The target is the B30.2/SPRY domain-containing protein from Adineta steineri.

Target sequence: MKIELNNDRFDQILGNGEYFENNLLVESPNEMRSIISGKNLYFNGKHSLQFQIEAVFMTGYSLDMFFGLMKSKEIIKLYVDQMHSVHGFWSSGYLVQNGKKSGHCGERRWIQGDSITMIIDCQLRSIHLENKRNHRSQDIPINTRLCPLPWKFMIIIKGCRLRLINNSS

Starting minibinder sequence: SLTPKEDQKNILRVKKVAAKVYLELLGGKFSRAELSNLVDDALDEKMSEIKDMSDDEVEKFVREQIAR

Predicted starting complex, target first:
Amino acid sequence: MKIELNNDRFDQILGNGEYFENNLLVESPNEMRSIISGKNLYFNGKHSLQFQIEAVFMTGYSLDMFFGLMKSKEIIKLYVDQMHSVHGFWSSGYLVQNGKKSGHCGERRWIQGDSITMIIDCQLRSIHLENKRNHRSQDIPINTRLCPLPWKFMIIIKGCRLRLINNSS
Amino acid sequence: SLTPKEDQKNILRVKKVAAKVYLELLGGKFSRAELSNLVDDALDEKMSEIKDMSDDEVEKFVREQIAR
Repeated sequence: MKIELNNDRFDQILGNGEYFENNLLVESPNEMRSIISGKNLYFNGKHSLQFQIEAVFMTGYSLDMFFGLMKSKEIIKLYVDQMHSVHGFWSSGYLVQNGKKSGHCGERRWIQGDSITMIIDCQLRSIHLENKRNHRSQDIPINTRLCPLPWKFMIIIKGCRLRLINNSS
Repeated sequence: SLTPKEDQKNILRVKKVAAKVYLELLGGKFSRAELSNLVDDALDEKMSEIKDMSDDEVEKFVREQIAR
């Protein structure tokens, strides 16, 4: 199966983050979180999204970041507990399924300069996250009853600048 | 589900409790970032339940989060 090249963008945002560069770059400047969803709907196939952590503004504290997905009809909210379709990965190592912590894969602190790849597999009904620097990766299955297709990516960030790498260049 | 105004009220409830507990335990030596992280972690777990919790239950929960 061929992995489709990414043309997604940041779309909806809740919180104090701000978009730049045609919604390919987001800055969330302080300790208040930003909740972000992607523009593209994923109905089938396997899709690779690459994010770059360009800057970290909150030195001396744990970087609190989440990469995941949700059903397209989910309304973004400030807290994961409010979004029952959400599946994904906290930088702390906690895993989320159905909006709830569902396990822990060991703390994986993401740092400035890290490149994070998220693979959305609609056929296998799974999401994969991988860090290029340390080669650590994780998979979780998606409960498609609570998170039916189509999906959108979603992320949570604070105190950083994050870039979505676009293949259209 | 809760209105945006009610959500803000409950977020503030948790912030006040977290600040109180941190002041008690750390003598006021904590940052906005540390407080924000504690509150966000707690609410990622309990936001949907906070409206039904007493202040004592919220405090117990916050203390448990700090102990982790």

All structures and outcomes described here are computed predictions, and none was measured in an experiment.

## Variant 1: position 43

Changing L to H at position 43 of the binder makes it far less likely to bind, by the model. In the starting design, this leucine in helix 2 rests against target Y79, whereas the variant cannot be placed on the target with confidence. A polar imidazole is probably a poor replacement for an aliphatic group against that ring. The starting design remains the parent sequence.

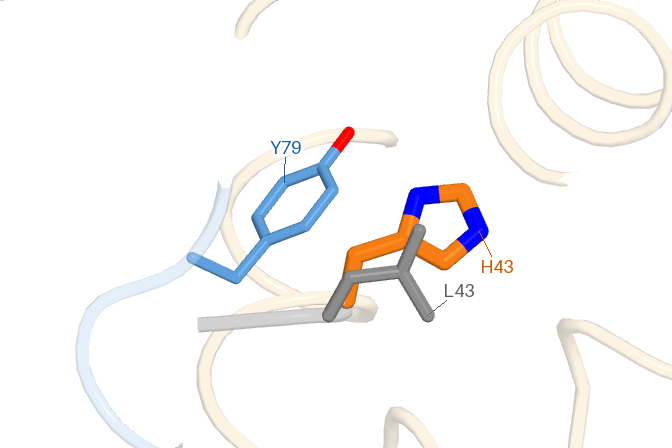
L to H at position 43 beside target Y79, with the old side chain gray, the new one orange and the target residue blue. Throughout, dashed lines are the polar contacts of just the one model drawn; the text follows the consensus of the predictions, so the two can differ.

## Variant 2: positions 8, 15 and 41

Together, Q to A at position 8, K to F at position 15 and D to H at position 41 give a far poorer predicted binder. Binder Q8 and K15, in helix 1, have no lasting target contacts in the parent sequence, and D41, in helix 2, lies near the like-charged target D64. None looks essential, so the contacts do not explain why the variant lacks a reliable pose.

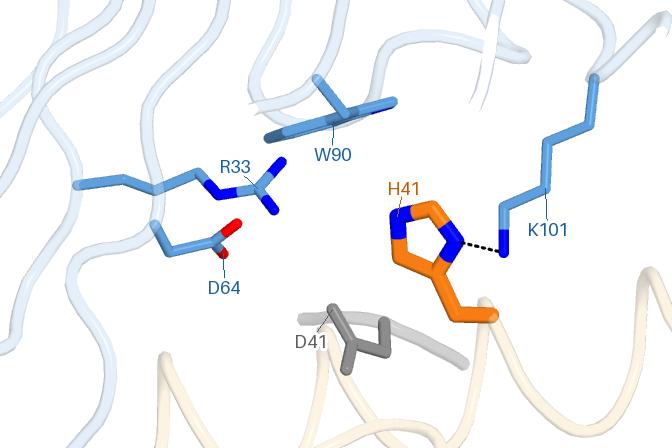
D to H at position 41, with target R33, D64, W90 and K101.

## Variant 3: positions 23 and 46

With L to I at position 23 and K to H at position 46, the design is a better predicted binder and becomes the parent sequence. Before and after, position 23 in helix 1 has no steady partner on the target, and position 46 in helix 2 only grazes target D81.

The contacts change elsewhere. Binder D7 trades a hydrogen bond to target Q82 for a salt bridge with target K77, binder I11 gains packing against target L78 and Q82, and binder S31 and E34 let go of target Y61. A small shift in how the binder sits may account for the gain, which cannot be assigned to either substitution.

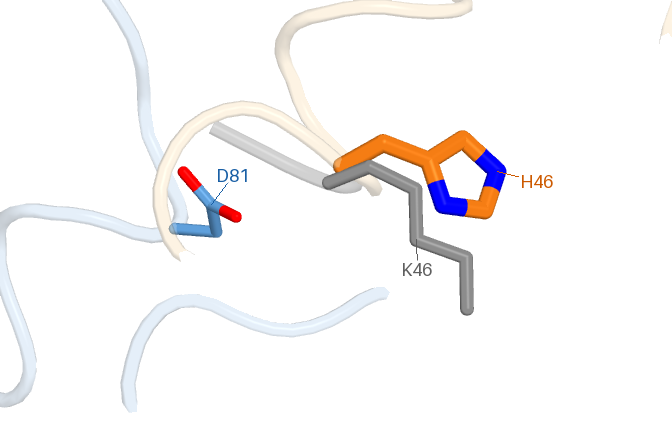
K to H at position 46, next to target D81.

## Variant 4: positions 43, 46 and 48

This variant combines L to F at position 43, H to L at position 46 and S to P at position 48, and the model finds it far less likely to bind. No dependable complex emerges. In the parent sequence, binder L43 meets target Y79, while H46 brushes target D81 and S48 hydrogen-bonds to it. Proline has neither serine's hydroxyl nor a backbone NH, and phenylalanine may crowd the tyrosine, but these effects cannot be separated.

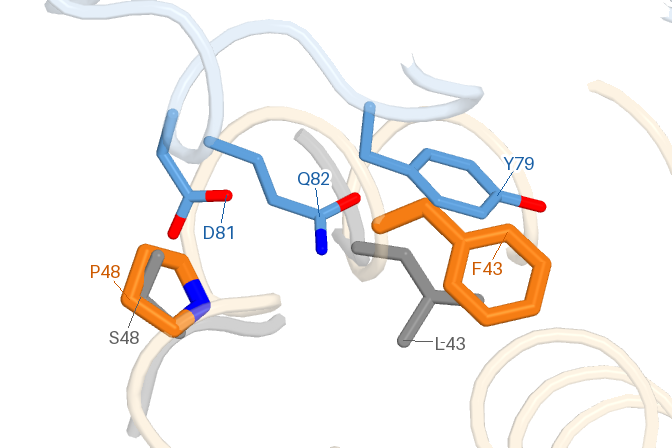
S to P at position 48 and L to F at position 43, laid onto the earlier design's pose beside target Y79, D81 and Q82.

## Variant 5: positions 4, 11 and 45

Substituting P to Q at position 4, I to S at position 11 and E to D at position 45 yields a better predicted binder. Where proline had no steady contact, binder Q4 in helix 1 lies against target I75 and hydrogen-bonds to the backbone of target I76. Position 11 gives up packing with target L78, Y79 and Q82 for a hydrogen bond to that glutamine. Binder D45, in helix 2, keeps the salt bridge with target K101 and now also presses against it.

The new contacts plausibly outweigh the lost hydrophobic packing, though each substitution's share is unknown. All three enter the parent sequence.

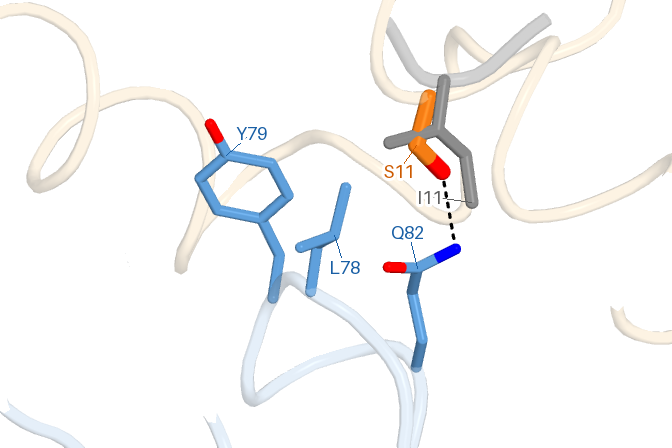
I to S at position 11, among target L78, Y79 and Q82.

## Variant 6: positions 8, 15 and 46

Q to M at position 8, K to R at position 15 and H to Q at position 46 leave the design about as likely to bind, by the model. Binder M8 adds target L78 to an existing contact with target L14, and the backbone of binder Q46 hydrogen-bonds to target D81. Binder R15 reaches target M32 but brings its positive charge near target K158. Gains and costs may cancel, and the parent sequence stays.

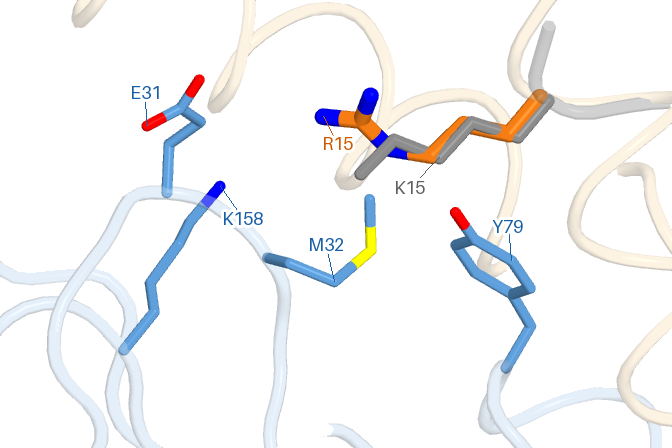
K to R at position 15, with target E31, M32, Y79 and K158.

## Variant 7: position 34

E to R at position 34 makes neither a better nor a poorer predicted binder, and is not kept. Either side chain lies against target Y61 from helix 2. Both have methylene groups that can rest on an aromatic ring, which may be why reversing the charge matters so little.

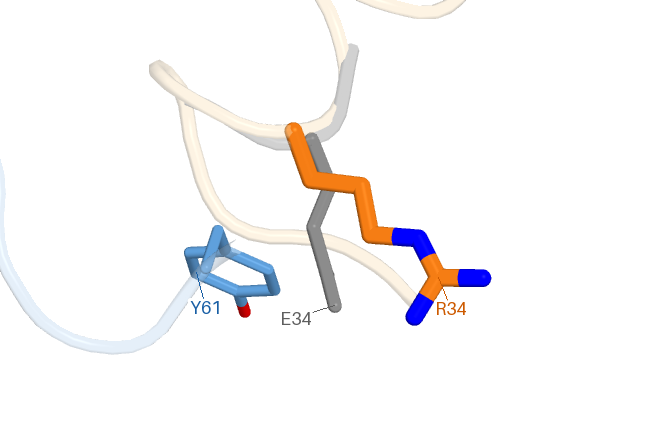
E to R at position 34, beside target Y61.

## Variant 8: positions 45, 46 and 47

After D to H at position 45, H to K at position 46 and M to K at position 47, the design is a far poorer predicted binder, with no trustworthy placement. Binder D45 had paired with target K101, H46 had skimmed target D81, and M47 had nestled against target Y79 and Q82. Removing the acid and putting a charge where methionine packed are both plausible causes.

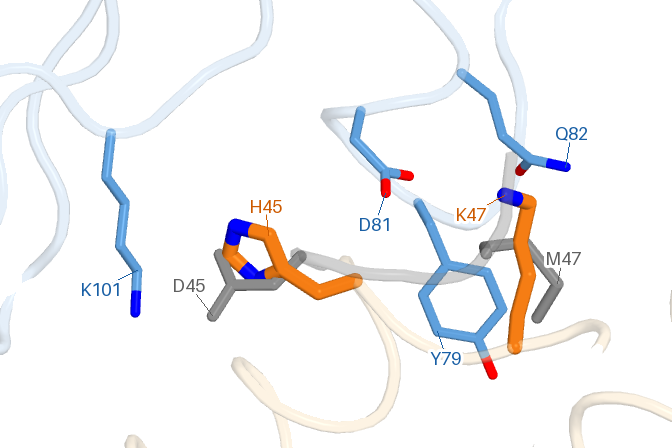
D to H at position 45 and M to K at position 47, with target Y79, D81, Q82 and K101.

## Variant 9: positions 11, 32 and 44

The combination of S to Y at position 11, R to L at position 32 and D to N at position 44 is far less likely to bind, by the model. Binder Y11 exchanges a hydrogen bond to target Q82 for packing against target M32, L78 and Y79, while position 32 loses only a marginal contact with target E31.

In the parent sequence, D44 in binder helix 2 forms a salt bridge with target R33 and hydrogen bonds with the target backbone at V80 and D81. Neutral asparagine still hydrogen-bonds to the arginine, but loses the charge pairing and the backbone bonds. That is a likely cost, although this variant does not isolate it.

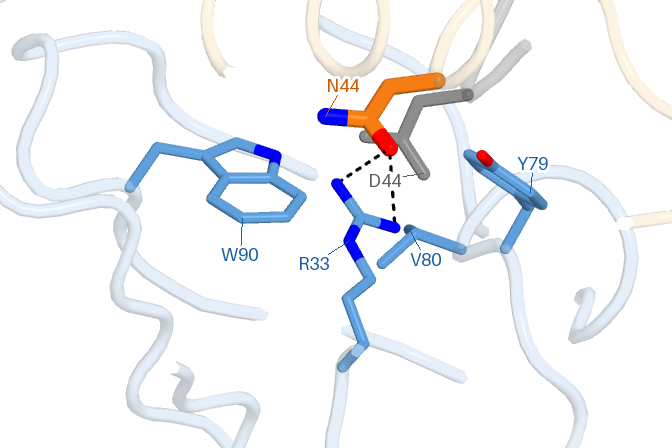
D to N at position 44, with target R33, Y79, V80 and W90.

## Variant 10: positions 43 and 44

Pairing L to M at position 43 with D to R at position 44 produces a far poorer predicted binder. The parent's contacts with target Y79 and R33 give way to an uncertain pose. A long, positive side chain replacing the acid would be expected to repel target R33, and the methionine may add a penalty of its own.

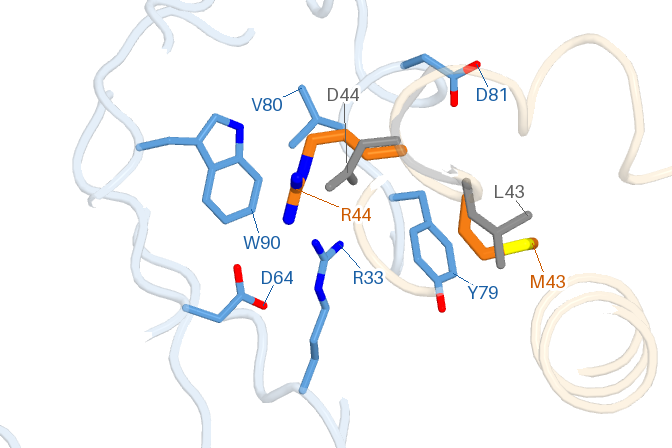
D to R at position 44 and L to M at position 43, laid onto the earlier design's pose near target R33, Y79, V80 and W90.

## Variant 11: positions 4 and 43

Q to A at position 4 and L to A at position 43 make the design less likely to bind, by the model. Binder A4 loses the glutamine's contacts with target I75 and I76. Binder A43 still touches target Y79, but a methyl group presumably covers less of the ring. Either truncation could explain the decline.

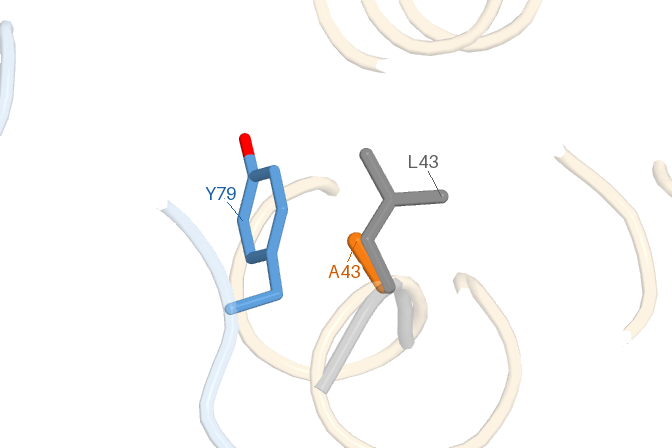
L to A at position 43, beside target Y79.

## Variant 12: position 15

Tried alone, K to R at position 15 gives an equally good predicted binder and is not carried forward. The lysine hardly reaches target E31 and Y79, whereas arginine lies against target M32 and hydrogen-bonds to target Y79. As in variant 6, it also approaches target K158, and repulsion may offset the added contacts.

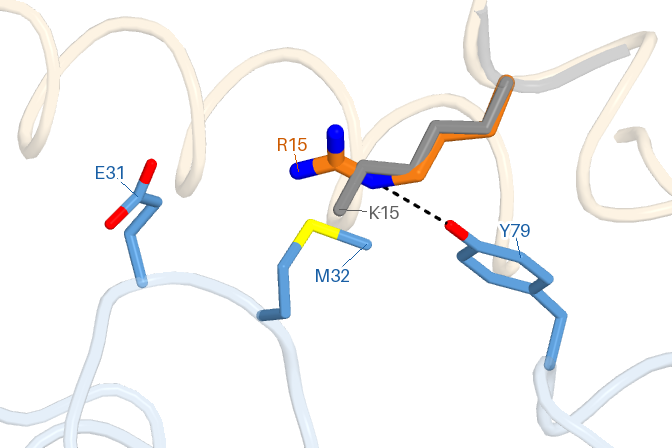
K to R at position 15, with target E31, M32 and Y79.

## Variant 13: positions 7 and 41

With D to E at position 7 and D to H at position 41, the modelled likelihood of binding is about unchanged, and the parent sequence stands. Binder E7 turns packing against target K77 into a salt bridge. Binder H41 gives up a salt bridge with target K101, but hydrogen-bonds to target D64 and sits against it and target W90. The exchange appears even, which suggests that H41 alone does not explain variant 2, although the parent sequence has since changed.

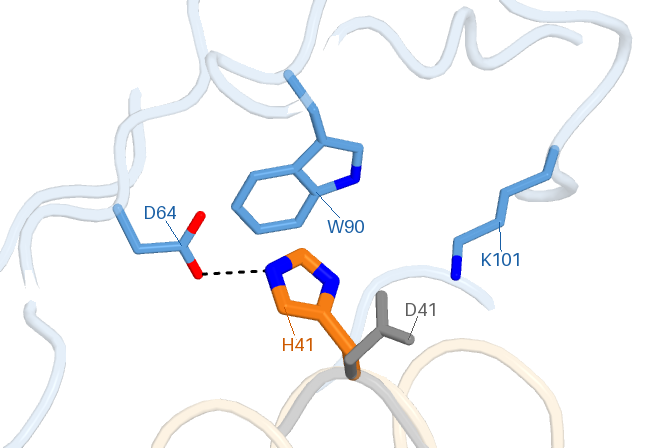
D to H at position 41, among target D64, W90 and K101.

## Variant 14: position 44

D to E at position 44 results in a poorer predicted binder. Glutamate retains the salt bridge with target R33 and the hydrogen bond to the backbone of target V80. However, it loses packing against that valine and the backbone bond with target D81, and binder D41 parts from target K101. Since the charge is conserved, the extra methylene probably disturbs a closely fitted arrangement.

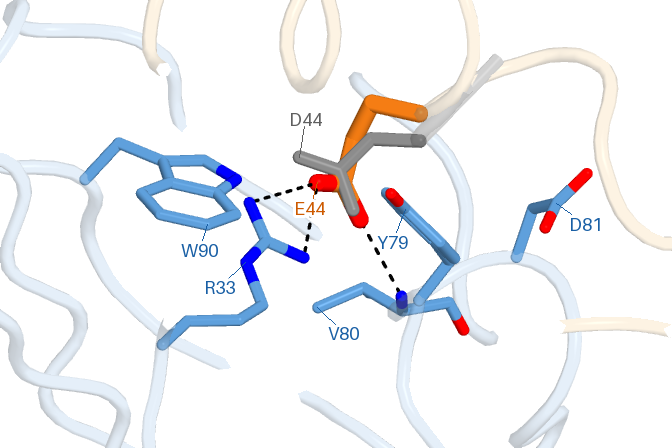
D to E at position 44, with target R33, Y79, V80, D81 and W90.

## Variant 15: positions 4, 12 and 15

Q to K at position 4, L to N at position 12 and K to H at position 15, all in helix 1, leave the design far less likely to bind, by the model. Binder K4 touches target L14 and I76 but lacks glutamine's hydrogen bond to the target backbone. Polar N12 scarcely reaches target L78, against which leucine had packed. A new hydrogen bond from binder H15 to target Y79 apparently cannot make up for these losses.

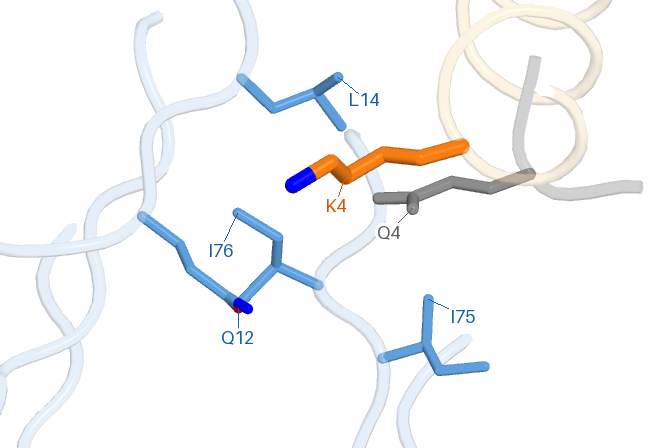
Q to K at position 4, with target Q12, L14, I75 and I76.

## Variant 16: position 8

On its own, Q to A at position 8 makes a better predicted binder, and it joins the parent sequence. Both residues contact target L14, so the contacts do not explain the gain. Alanine favors helices and may suit a nonpolar neighbor better than an amide does. The same substitution was part of variant 2, a reminder that a group's outcome need not describe each member.

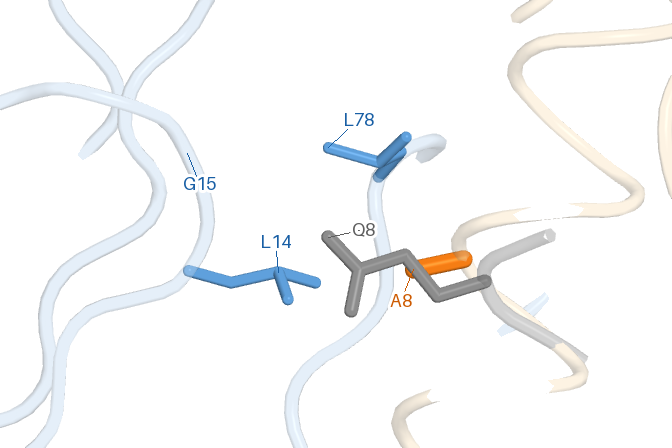
Q to A at position 8, near target L14, G15 and L78.

## Variant 17: position 43

L to V at position 43 makes binding far less likely, by the model. Valine still meets target Y79, but the neighboring binder D44 loses its packing with target V80 and W90. Size alone is an unlikely explanation, because the variant carrying the smaller alanine suffered less. Valine branches next to the backbone, which suits a helix poorly and may displace its neighbor.

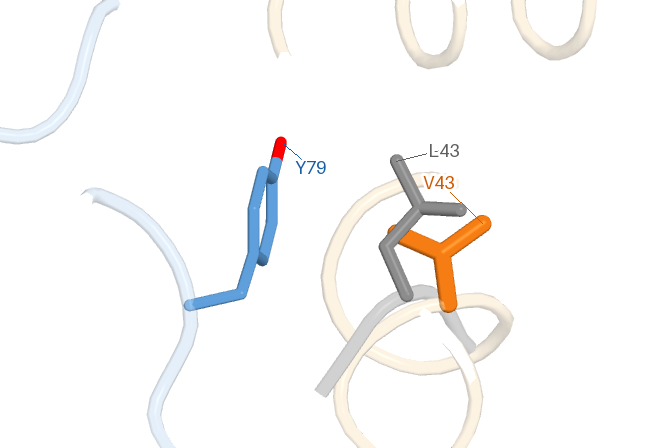
L to V at position 43, beside target Y79.

## Variant 18: position 8

A to P at position 8 gives a comparable predicted binder and is not retained. Proline keeps the contact with target L14 and adds target L78. Nearby, binder K5 gains a hydrogen bond to the backbone of target I13, while binder Q4 and D7 lose their packing with target I75 and K77, respectively. Proline may be tolerated because it sits early in helix 1, where the contacts can rearrange.

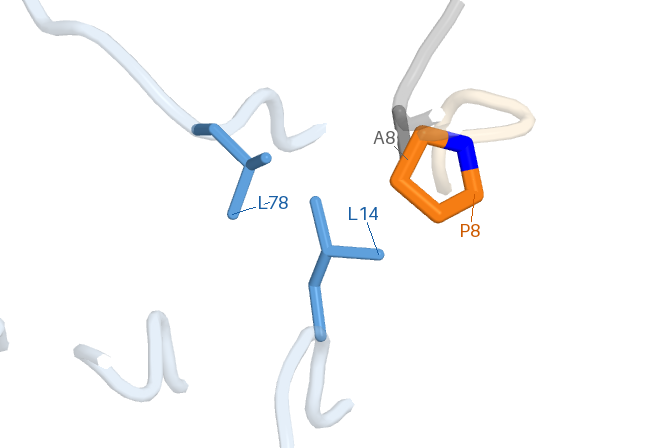
A to P at position 8, with target L14 and L78.

## The resulting design

Variant 16 is the best overall and a far better predicted binder than the starting design. It carries P to Q at position 4, Q to A at position 8, I to S at position 11, L to I at position 23, E to D at position 45 and K to H at position 46, and its interface is modelled with confidence.

Final sequence: SLTQKEDAKNSLRVKKVAAKVYIELLGGKFSRAELSNLVDDALDDHMSEIKDMSDDEVEKFVREQIAR

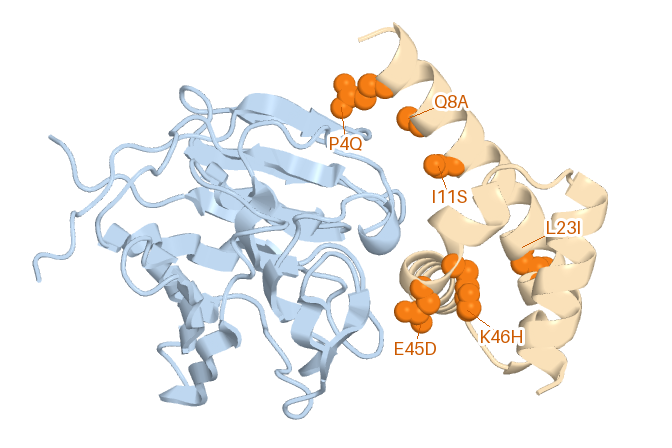
The whole final complex, with the target pale blue, the binder pale orange and the side chains that differ from the start as orange spheres.

## What the target wants

The predictions favor an acidic face on binder helix 2, with nonpolar side chains against target Y79. Binder D40, which was never varied, pairs with target R33 and K158. Binder D44 joins target R33 to the target backbone at V80, and binder D41 and D45 pair with target K101. Leucine at position 43 and methionine at position 47 cover the tyrosine, while serine at position 48 and the adjoining binder backbone hydrogen-bond to target D81.

On helix 1, the favored pattern is glutamine at position 4 reaching the backbone of target I76, a compact nonpolar residue at position 8 against target L14, and serine and leucine at positions 11 and 12 against target L78. Of these, only position 8 was tested alone.

The clearest things to avoid are replacing binder L43 or D44, where even the conservative valine and glutamate, respectively, lower the predicted likelihood of binding. Lysine at position 47, proline at position 48, asparagine at position 12 and loss of the acid at position 45 are also suspect, though each appeared only alongside other substitutions. The predictions leave more freedom for arginine at position 15 or 34, and for glutamate at position 7 together with histidine at position 41.